The most distinctive residue of this site is a phenylalanine, held in a strand between an alanine and a proline, with charged residues and a tyrosine close behind it. It belongs to a DUF6883 domain-containing protein from the Terrabacteria group, and the binder is a three-helix minibinder.

Target sequence: MTAPTRLDFPLAKAQYLLNRASQPGVGGDKQKFWRQIMGFESPEVLREVILAQLSLEQLQLVGQNDYGDRYQAVILVTGISGVSWQIRTIWIVRFGEDVARFVTAFPERYGRQQ

Starting binder sequence: QEEEELDAFENLFTDFVDAAWFKYLQENGGDGGSSEDFIRAIIEFLRSQGDSEYIREFIRFFEELLQ

In silico complex, binder last:
Amino acid sequence: MTAPTRLDFPLAKAQYLLNRASQPGVGGDKQKFWRQIMGFESPEVLREVILAQLSLEQLQLVGQNDYGDRYQAVILVTGISGVSWQIRTIWIVRFGEDVARFVTAFPERYGRQQ
Amino acid sequence: QEEEELDAFENLFTDFVDAAWFKYLQENGGDGGSSEDFIRAIIEFLRSQGDSEYIREFIRFFEELLQ
């Protein structure tokens, strides 16, 4: 088990969160949260906003699969729309690596403005 | 090859979570409940989608978060 020393959030993962059309029977409007509630239009901006709120110290080990150790961090994200949500981010550190690789992120709790 | 399989698995996981969240928001008016309430809703949604190895592994992941 190796604690991560850096984060890797590929742009393709941000594109998947923001721009992917939903599959029939899984859900119709996966992009509604990130686009319509949070107001993101650019995968690059979404990626930058998420990374800006996250440090390695926030990652908590939550399990292991055949490929590596899973970590999570719950961060507060303020969207382009101005609303804030607590977002649970999921990461994997593959065996033999020291990089936490982004898996996905989803809303957990509505955040209030200060 | 393993990287492609892992990437596809992670994207499928994302698909199901997004679908569950959308359904949860529709049913609960947008200002979700506790984290536990959302996680339980995800598990219920996953159980409604069938009984496959992928579904069982996704359910196990969320059940571990409740412990």

That phenylalanine is F106 of the target. Around it lie the greasy and aromatic side chains of F33, W34, W85 and P107, and a ring of charge: K13, K30, K32, R70, R88 and R94 are basic, while E108 is acidic. All structures here are computer models, and each verdict on binding is read from those models and their predicted interfaces, not from an experiment. Whether any of these binders truly binds is unknown. The starting binder has no reliably predicted placement on the target, so its contacts cannot be described. It serves as the first template.

Candidate 1: L6→Q + N11→Q + I39→R

Two replacements fall on the binder's first helix and one on its second. L6→Q exchanges a greasy side chain for a polar one, N11→Q lengthens an amide, and I39→R puts a positive charge in place of a hydrophobic group. The old residues have no dependable contacts to report.

Summary for L6→Q + N11→Q + I39→R: a predicted setback. The candidate also lacks a trustworthy pose, so the contacts offer no explanation. The template stays as it is.

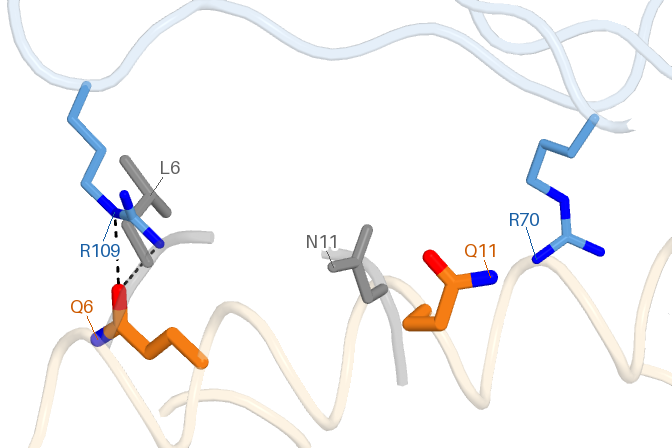
Close-up of N11→Q and L6→Q, with the old binder laid onto the new pose, near target residues R70 and R109; old side chains are gray, new ones orange and target residues blue. Each close-up shows one of several predicted models, with close polar atoms joined by dashes; a bond that most other predictions lack is treated as absent in the text.

Candidate 2: E2→R + W21→F + I39→V

E2→R reverses a charge and W21→F trims a large aromatic ring system, both on helix 1; I39→V shortens a hydrophobic side chain on helix 2. The template still gives no reliable contacts for any of them.

If E2→R + W21→F + I39→V were made, binding of this binder to the target would probably be compromised. No dependable pose emerges, and the cause cannot be assigned to any one replacement. The starting binder remains the template.

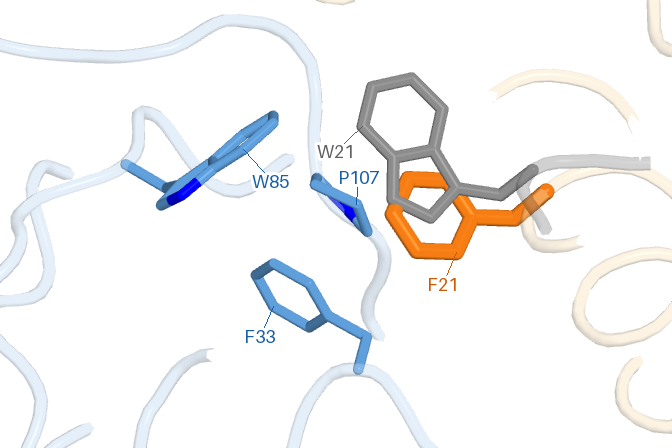
Close-up of W21→F with target residues F33, W85 and P107.

Candidate 3: D18→F

This single replacement on helix 1 exchanges a negatively charged side chain for an aromatic one. What D18 touches is unknown, for want of a reliable pose.

Consider D18→F. Relative to the template, the predicted affinity of this binder for the target is raised by a large margin. The model now settles into a well-defined pose in which F18 packs against the target's G28, K30, F33, W34, A105, F106 and P107. The likely reason is that an aromatic ring suits this largely hydrophobic pocket better than a charge does. D18→F is carried forward.

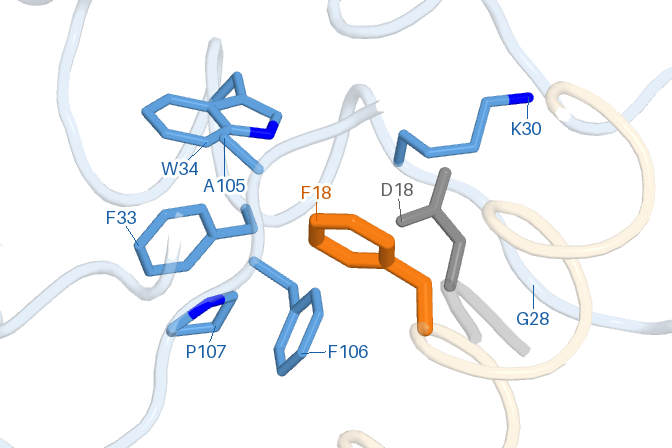
Close-up of D18→F with target residues G28, K30, F33, W34, A105, F106 and P107.

Candidate 4: T14→K

In the new template, T14 on helix 1 packs on the target's Y16, K30 and T104 and hydrogen-bonds to T104. The replacement is longer and positively charged.

Assuming the binder acquires T14→K, the complex with the target will, by prediction, be much less stable. The dependable pose is lost, so no new contacts can be listed. Since T14 sits against K30, repulsion between like charges is a plausible cause. The template is unchanged.

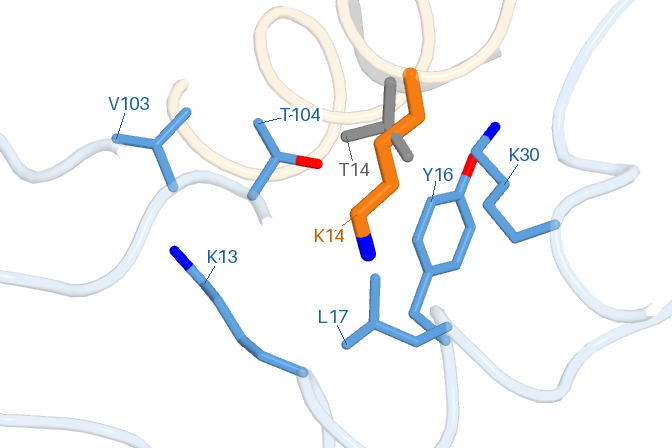
Close-up of T14→K with target residues K13, Y16, L17, K30, V103 and T104.

Candidate 5: E64→D

E64, on helix 3, only grazes the target's V62, G63 and Q64. The replacement keeps the negative charge on a shorter side chain.

The E64→D variant is predicted to bind the target about as well. D64 forms a salt bridge with the target's R70, yet this brings no visible gain, and the contacts do not say why. The template is kept.

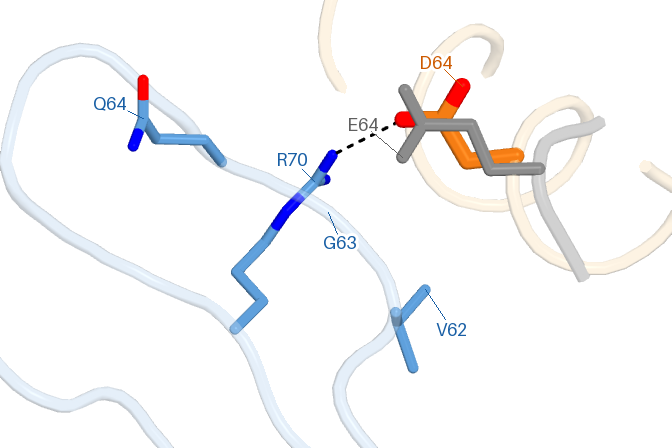
Close-up of E64→D with target residues V62, G63, Q64 and R70.

Candidate 6: Q67→N

Q67 is the binder's last residue, in a loop, and has no lasting contact with the target. The replacement is a shorter amide.

Summary for Q67→N: a neutral change, as predicted. N67 finds no lasting contact either, which fits a position away from the interface. The template is kept.

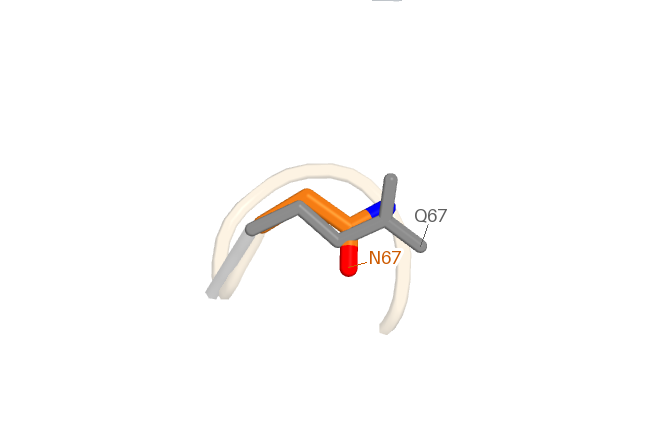
Close-up of Q67→N, where no target residue is close enough to be drawn.

Candidate 7: F18→I

F18 packs on the target's G28, K30, F33, W34, A105, F106 and P107. Isoleucine is also hydrophobic, but smaller and not aromatic.

If F18→I were made, binding of this binder to the target would probably be badly compromised. I18 keeps only K30 and F106. Hydrophobicity alone seems not to be enough here; the size of the aromatic ring probably matters. F18 stays in the template.

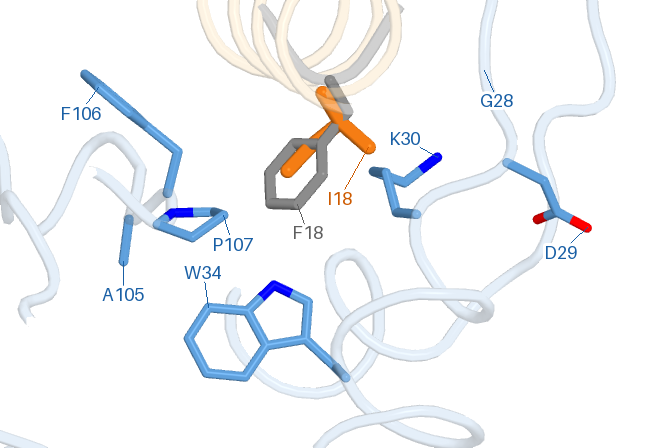
Close-up of F18→I with target residues G28, D29, K30, W34, A105, F106 and P107.

Candidate 8: V17→I + S35→P + E64→D

On helix 1, V17 packs on the target's F106. On helix 2, S35 packs on E108 and hydrogen-bonds to it. On helix 3, E64 again grazes V62, G63 and Q64.

Consider V17→I + S35→P + E64→D. Relative to the template, the predicted affinity of this binder for the target is raised. I17 still packs on F106; P35 gives up the hydrogen bond but packs on both E108 and R109; D64 lightly meets V62 and G63. E64→D alone is neutral earlier, so the gain probably lies with the other two or with the combination. All three are carried forward.

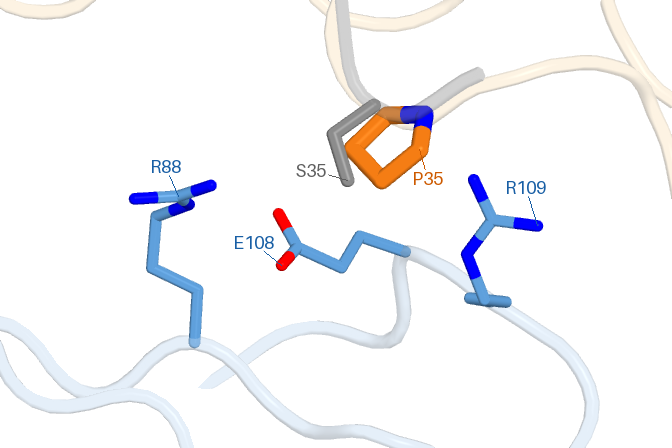
Close-up of S35→P with target residues R88, E108 and R109.

Candidate 9: F13→M + T14→R + F22→Y

All three positions are on helix 1. F13 packs on the target's T104; T14 packs on Y16 and K30 and hydrogen-bonds to T104; F22 packs on D29 and K32.

Assuming the binder acquires F13→M + T14→R + F22→Y, the complex with the target will, by prediction, be much less stable. The reliable pose disappears. A positive charge beside K30 is again a plausible contributor, though the three replacements are not separated. None is kept.

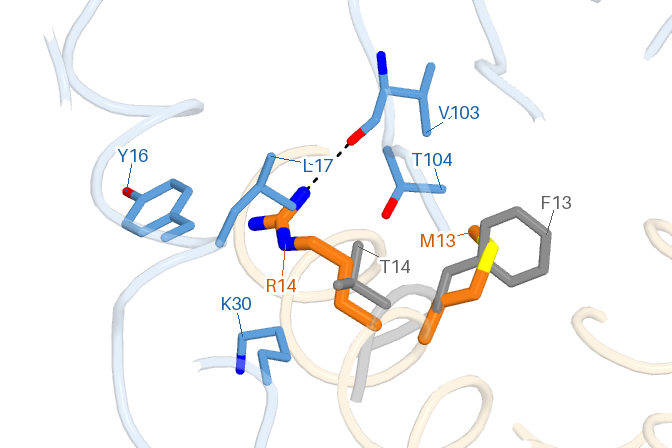
Close-up of T14→R and F13→M with target residues Y16, L17, K30, V103 and T104.

Candidate 10: D7→E + P35→S + F58→M

D7, on helix 1, forms a salt bridge with the target's K13. P35, on helix 2, packs on E108 and R109. F58, on helix 3, has no lasting target contact.

The D7→E + P35→S + F58→M variant is predicted to bind the target worse. E7 merely brushes K13, S35 keeps E108 but not R109, and M58 stays free of the target. The weakened charge pairing at K13 may contribute, but no single replacement can be blamed. The template is unchanged.

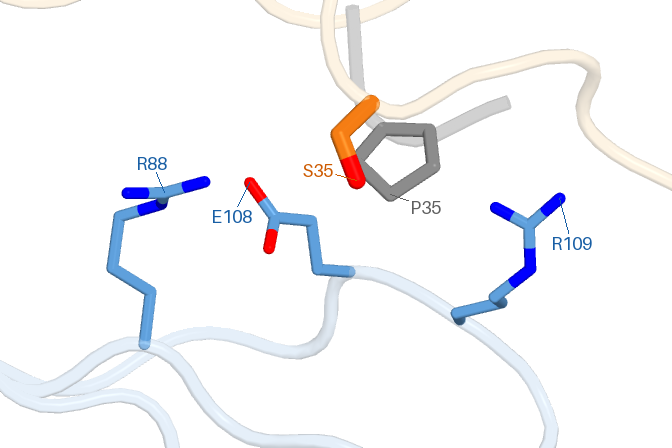
Close-up of P35→S with target residues R88, E108 and R109.

Candidate 11: W21→F

W21, on helix 1, packs on the target's F33, I37, W85 and P107. Phenylalanine is smaller but still aromatic.

Summary for W21→F: a predicted improvement. F21 keeps F33, W85 and P107 and loses I37. Fewer contacts do not explain a gain, so the reason stays open. W21→F is carried forward.

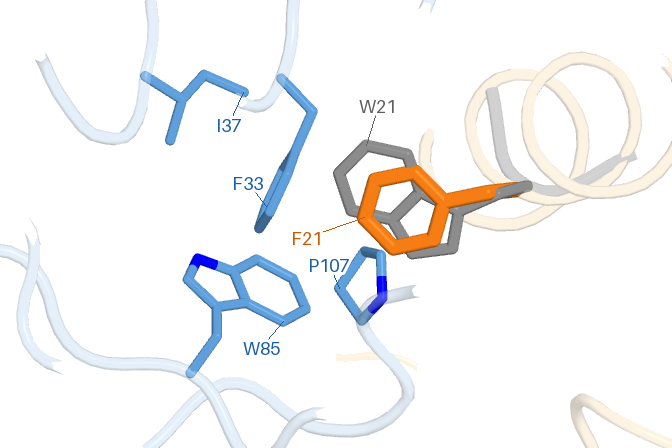
Close-up of W21→F with target residues F33, I37, W85 and P107.

Candidate 12: E3→Y + E10→L + F22→Y + F61→V

On helix 1, E3 forms a salt bridge with the target's R94, E10 forms one with K13 while packing on K13 and V103, and F22 packs on K32 and F33. On helix 3, F61 packs on R70 and I90.

If E3→Y + E10→L + F22→Y + F61→V were made, binding of this binder to the target would probably be badly compromised. Y3 packs on R94 and L10 on V103, but both salt bridges are gone. Y22 gains hydrogen bonds to the backbone of D29 and F33, and V61 retains only R70. Losing two acids that face basic residues is a likely factor, though not an isolated one. The template is kept.

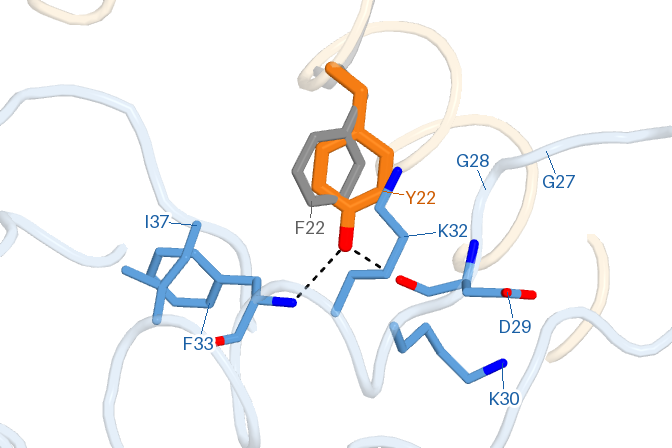
Close-up of F22→Y with target residues G27, G28, D29, K30, K32, F33 and I37.

Candidate 13: G32→L + R60→K + F61→V

G32 lies in a loop without lasting target contact. On helix 3, R60 hydrogen-bonds to the backbone of the target's Q64, and F61 packs on R70 and I90.

Consider G32→L + R60→K + F61→V. Relative to the template, the predicted affinity of this binder for the target is raised. L32 packs on W85 and E108, K60 only grazes Q64, and V61 keeps R70 alone. The new hydrophobic contact with W85 is the likeliest source of the gain, since the other two positions lose contacts. All three are carried forward.

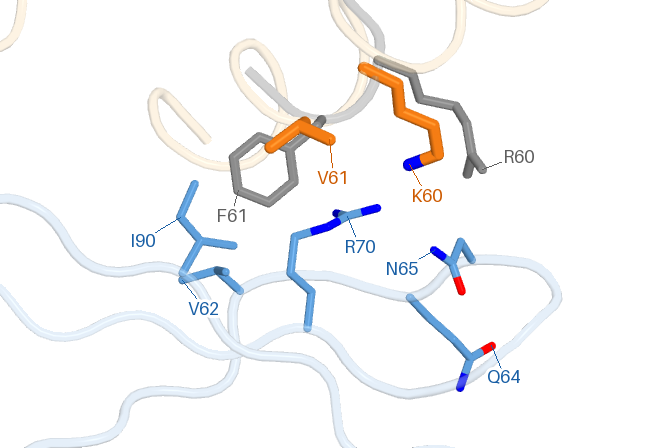
Close-up of F61→V and R60→K with target residues V62, Q64, N65, R70 and I90.

Candidate 14: F13→H + F38→W + I39→V

F13, on helix 1, packs on the target's T104. On helix 2, F38 packs on F106 and E108, and I39 lightly touches R88 and E108.

Assuming the binder acquires F13→H + F38→W + I39→V, the complex with the target will, by prediction, be much less stable. No reliable pose remains, so the contacts cannot show which replacement does the harm. The template is unchanged.

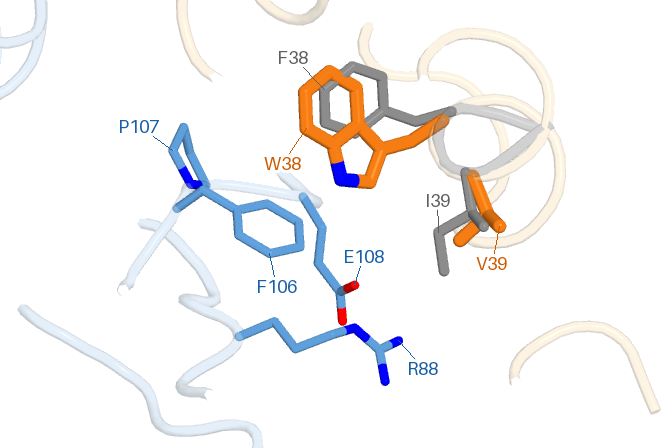
Close-up of F38→W and I39→V, with the variant laid onto the earlier design's pose, near target residues R88, F106, P107 and E108.

Candidate 15: F38→L + F45→Y + V61→T + F62→M

On helix 2, F38 packs on the target's F106 and E108, while F45 has no lasting contact. On helix 3, V61 packs on R70 and F62 on F106.

The F38→L + F45→Y + V61→T + F62→M variant is predicted to bind the target better. L38 keeps only E108, Y45 grazes G25 and V26, T61 adds a hydrogen bond to R70, and M62 still packs on F106. Elsewhere, the backbone of G30 hydrogen-bonds to Y110, and L32 trades E108 for R109 and Y110; F21 loses F33, and L65 loses V62. The added polar contact at R70 may help, but the shares are not separable. All four are carried forward.

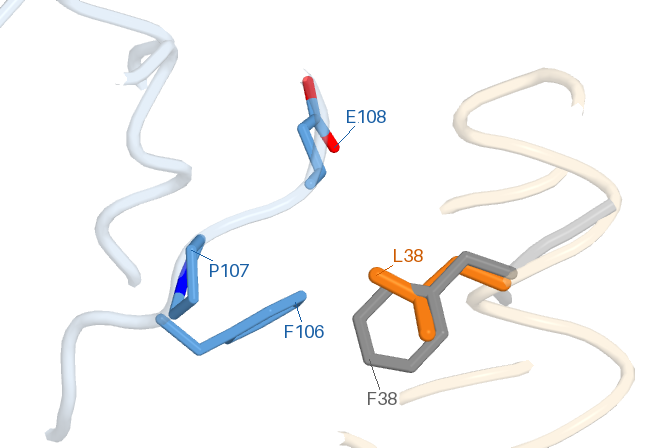
Close-up of F38→L with target residues F106, P107 and E108.

Candidate 16: L6→A + E10→D + L38→I + I39→R

On helix 1, L6 packs on the target's Y67, and E10 packs on K13 and V103 with a salt bridge to K13. On helix 2, L38 packs on E108 and I39 on R88.

Summary for L6→A + E10→D + L38→I + I39→R: a predicted setback. D10 and I38 preserve the old contacts. A6 loses Y67 and only brushes R94; R39 gains a salt bridge with E108 but sits close to the like-charged R88. D7 gains a salt bridge with K13, while N11 loses its hydrogen bond there. The smaller side chain at position 6 may be part of the cause. The template is kept.

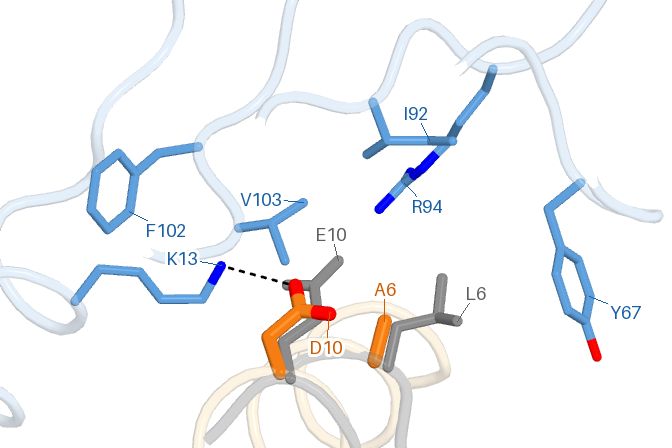
Close-up of E10→D and L6→A with target residues K13, Y67, I92, R94, F102 and V103.

Candidate 17: E63→Q

E63, on helix 3, has no lasting target contact. The replacement removes its negative charge and keeps a similar size.

If E63→Q were made, binding of this binder to the target would probably be untouched. Q63 also stays clear of the target, consistent with a position outside the interface. The template is kept.

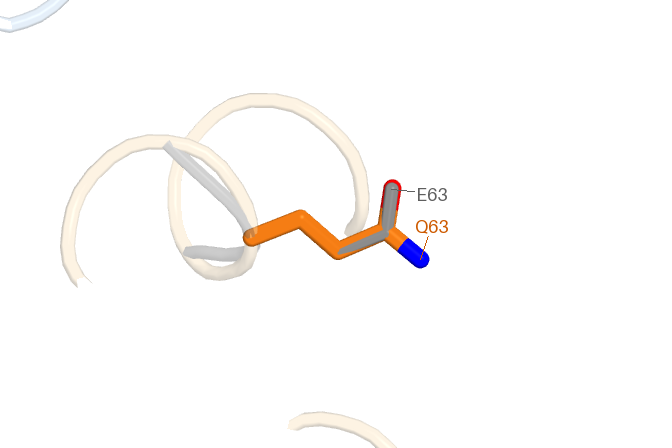
Close-up of E63→Q, where no target residue is close enough to be drawn.

The best design

The best prediction is the template set by candidate 15, which is far ahead of the starting binder and has a well-defined modelled interface.

Final binder sequence: QEEEELDAFENLFTDFIFAAFFKYLQENGGDLGSPEDLIRAIIEYLRSQGDSEYIREFIKTMEDLLQ

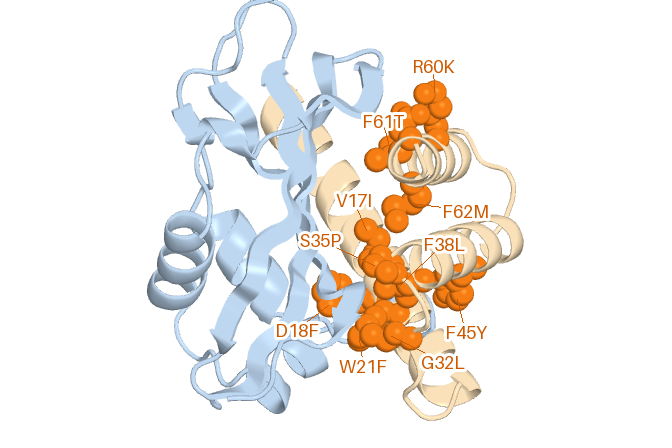
The whole final complex, with the target pale blue, the binder pale orange and the side chains that differ from the start shown as orange spheres.

What this target wants from a binder

The predictions favor a large aromatic side chain at position 18, packed among the target's K30, F33, W34, A105, F106 and P107. This is the clearest lesson: aspartate and isoleucine both fare far worse there when compared singly with phenylalanine. Nearby, phenylalanine is favored over tryptophan at position 21, and I17 and M62 add hydrophobic contact with F106.

Position 14 favors a small, polar, uncharged residue. Threonine meets K30 and T104, whereas lysine alone is strongly disfavored and arginine fails in company. The basic patch calls for acids: in the final model E3 pairs with R94, E10 with K13 and E57 with R70. Aspartate at position 10 keeps its contacts, but the worse result of its group leaves its merit undecided.

At the edge, leucine at position 32 and proline at 35 appear in improved combinations and reach W85 or R109, so they look useful without being proven individually. Positions 63 and 67 tolerate the changes tried. The predictions advise against adding positive charge near K30, shrinking the ring at position 18, or giving up the acids that face K13 and R94, though the last warning rests on replacements made together.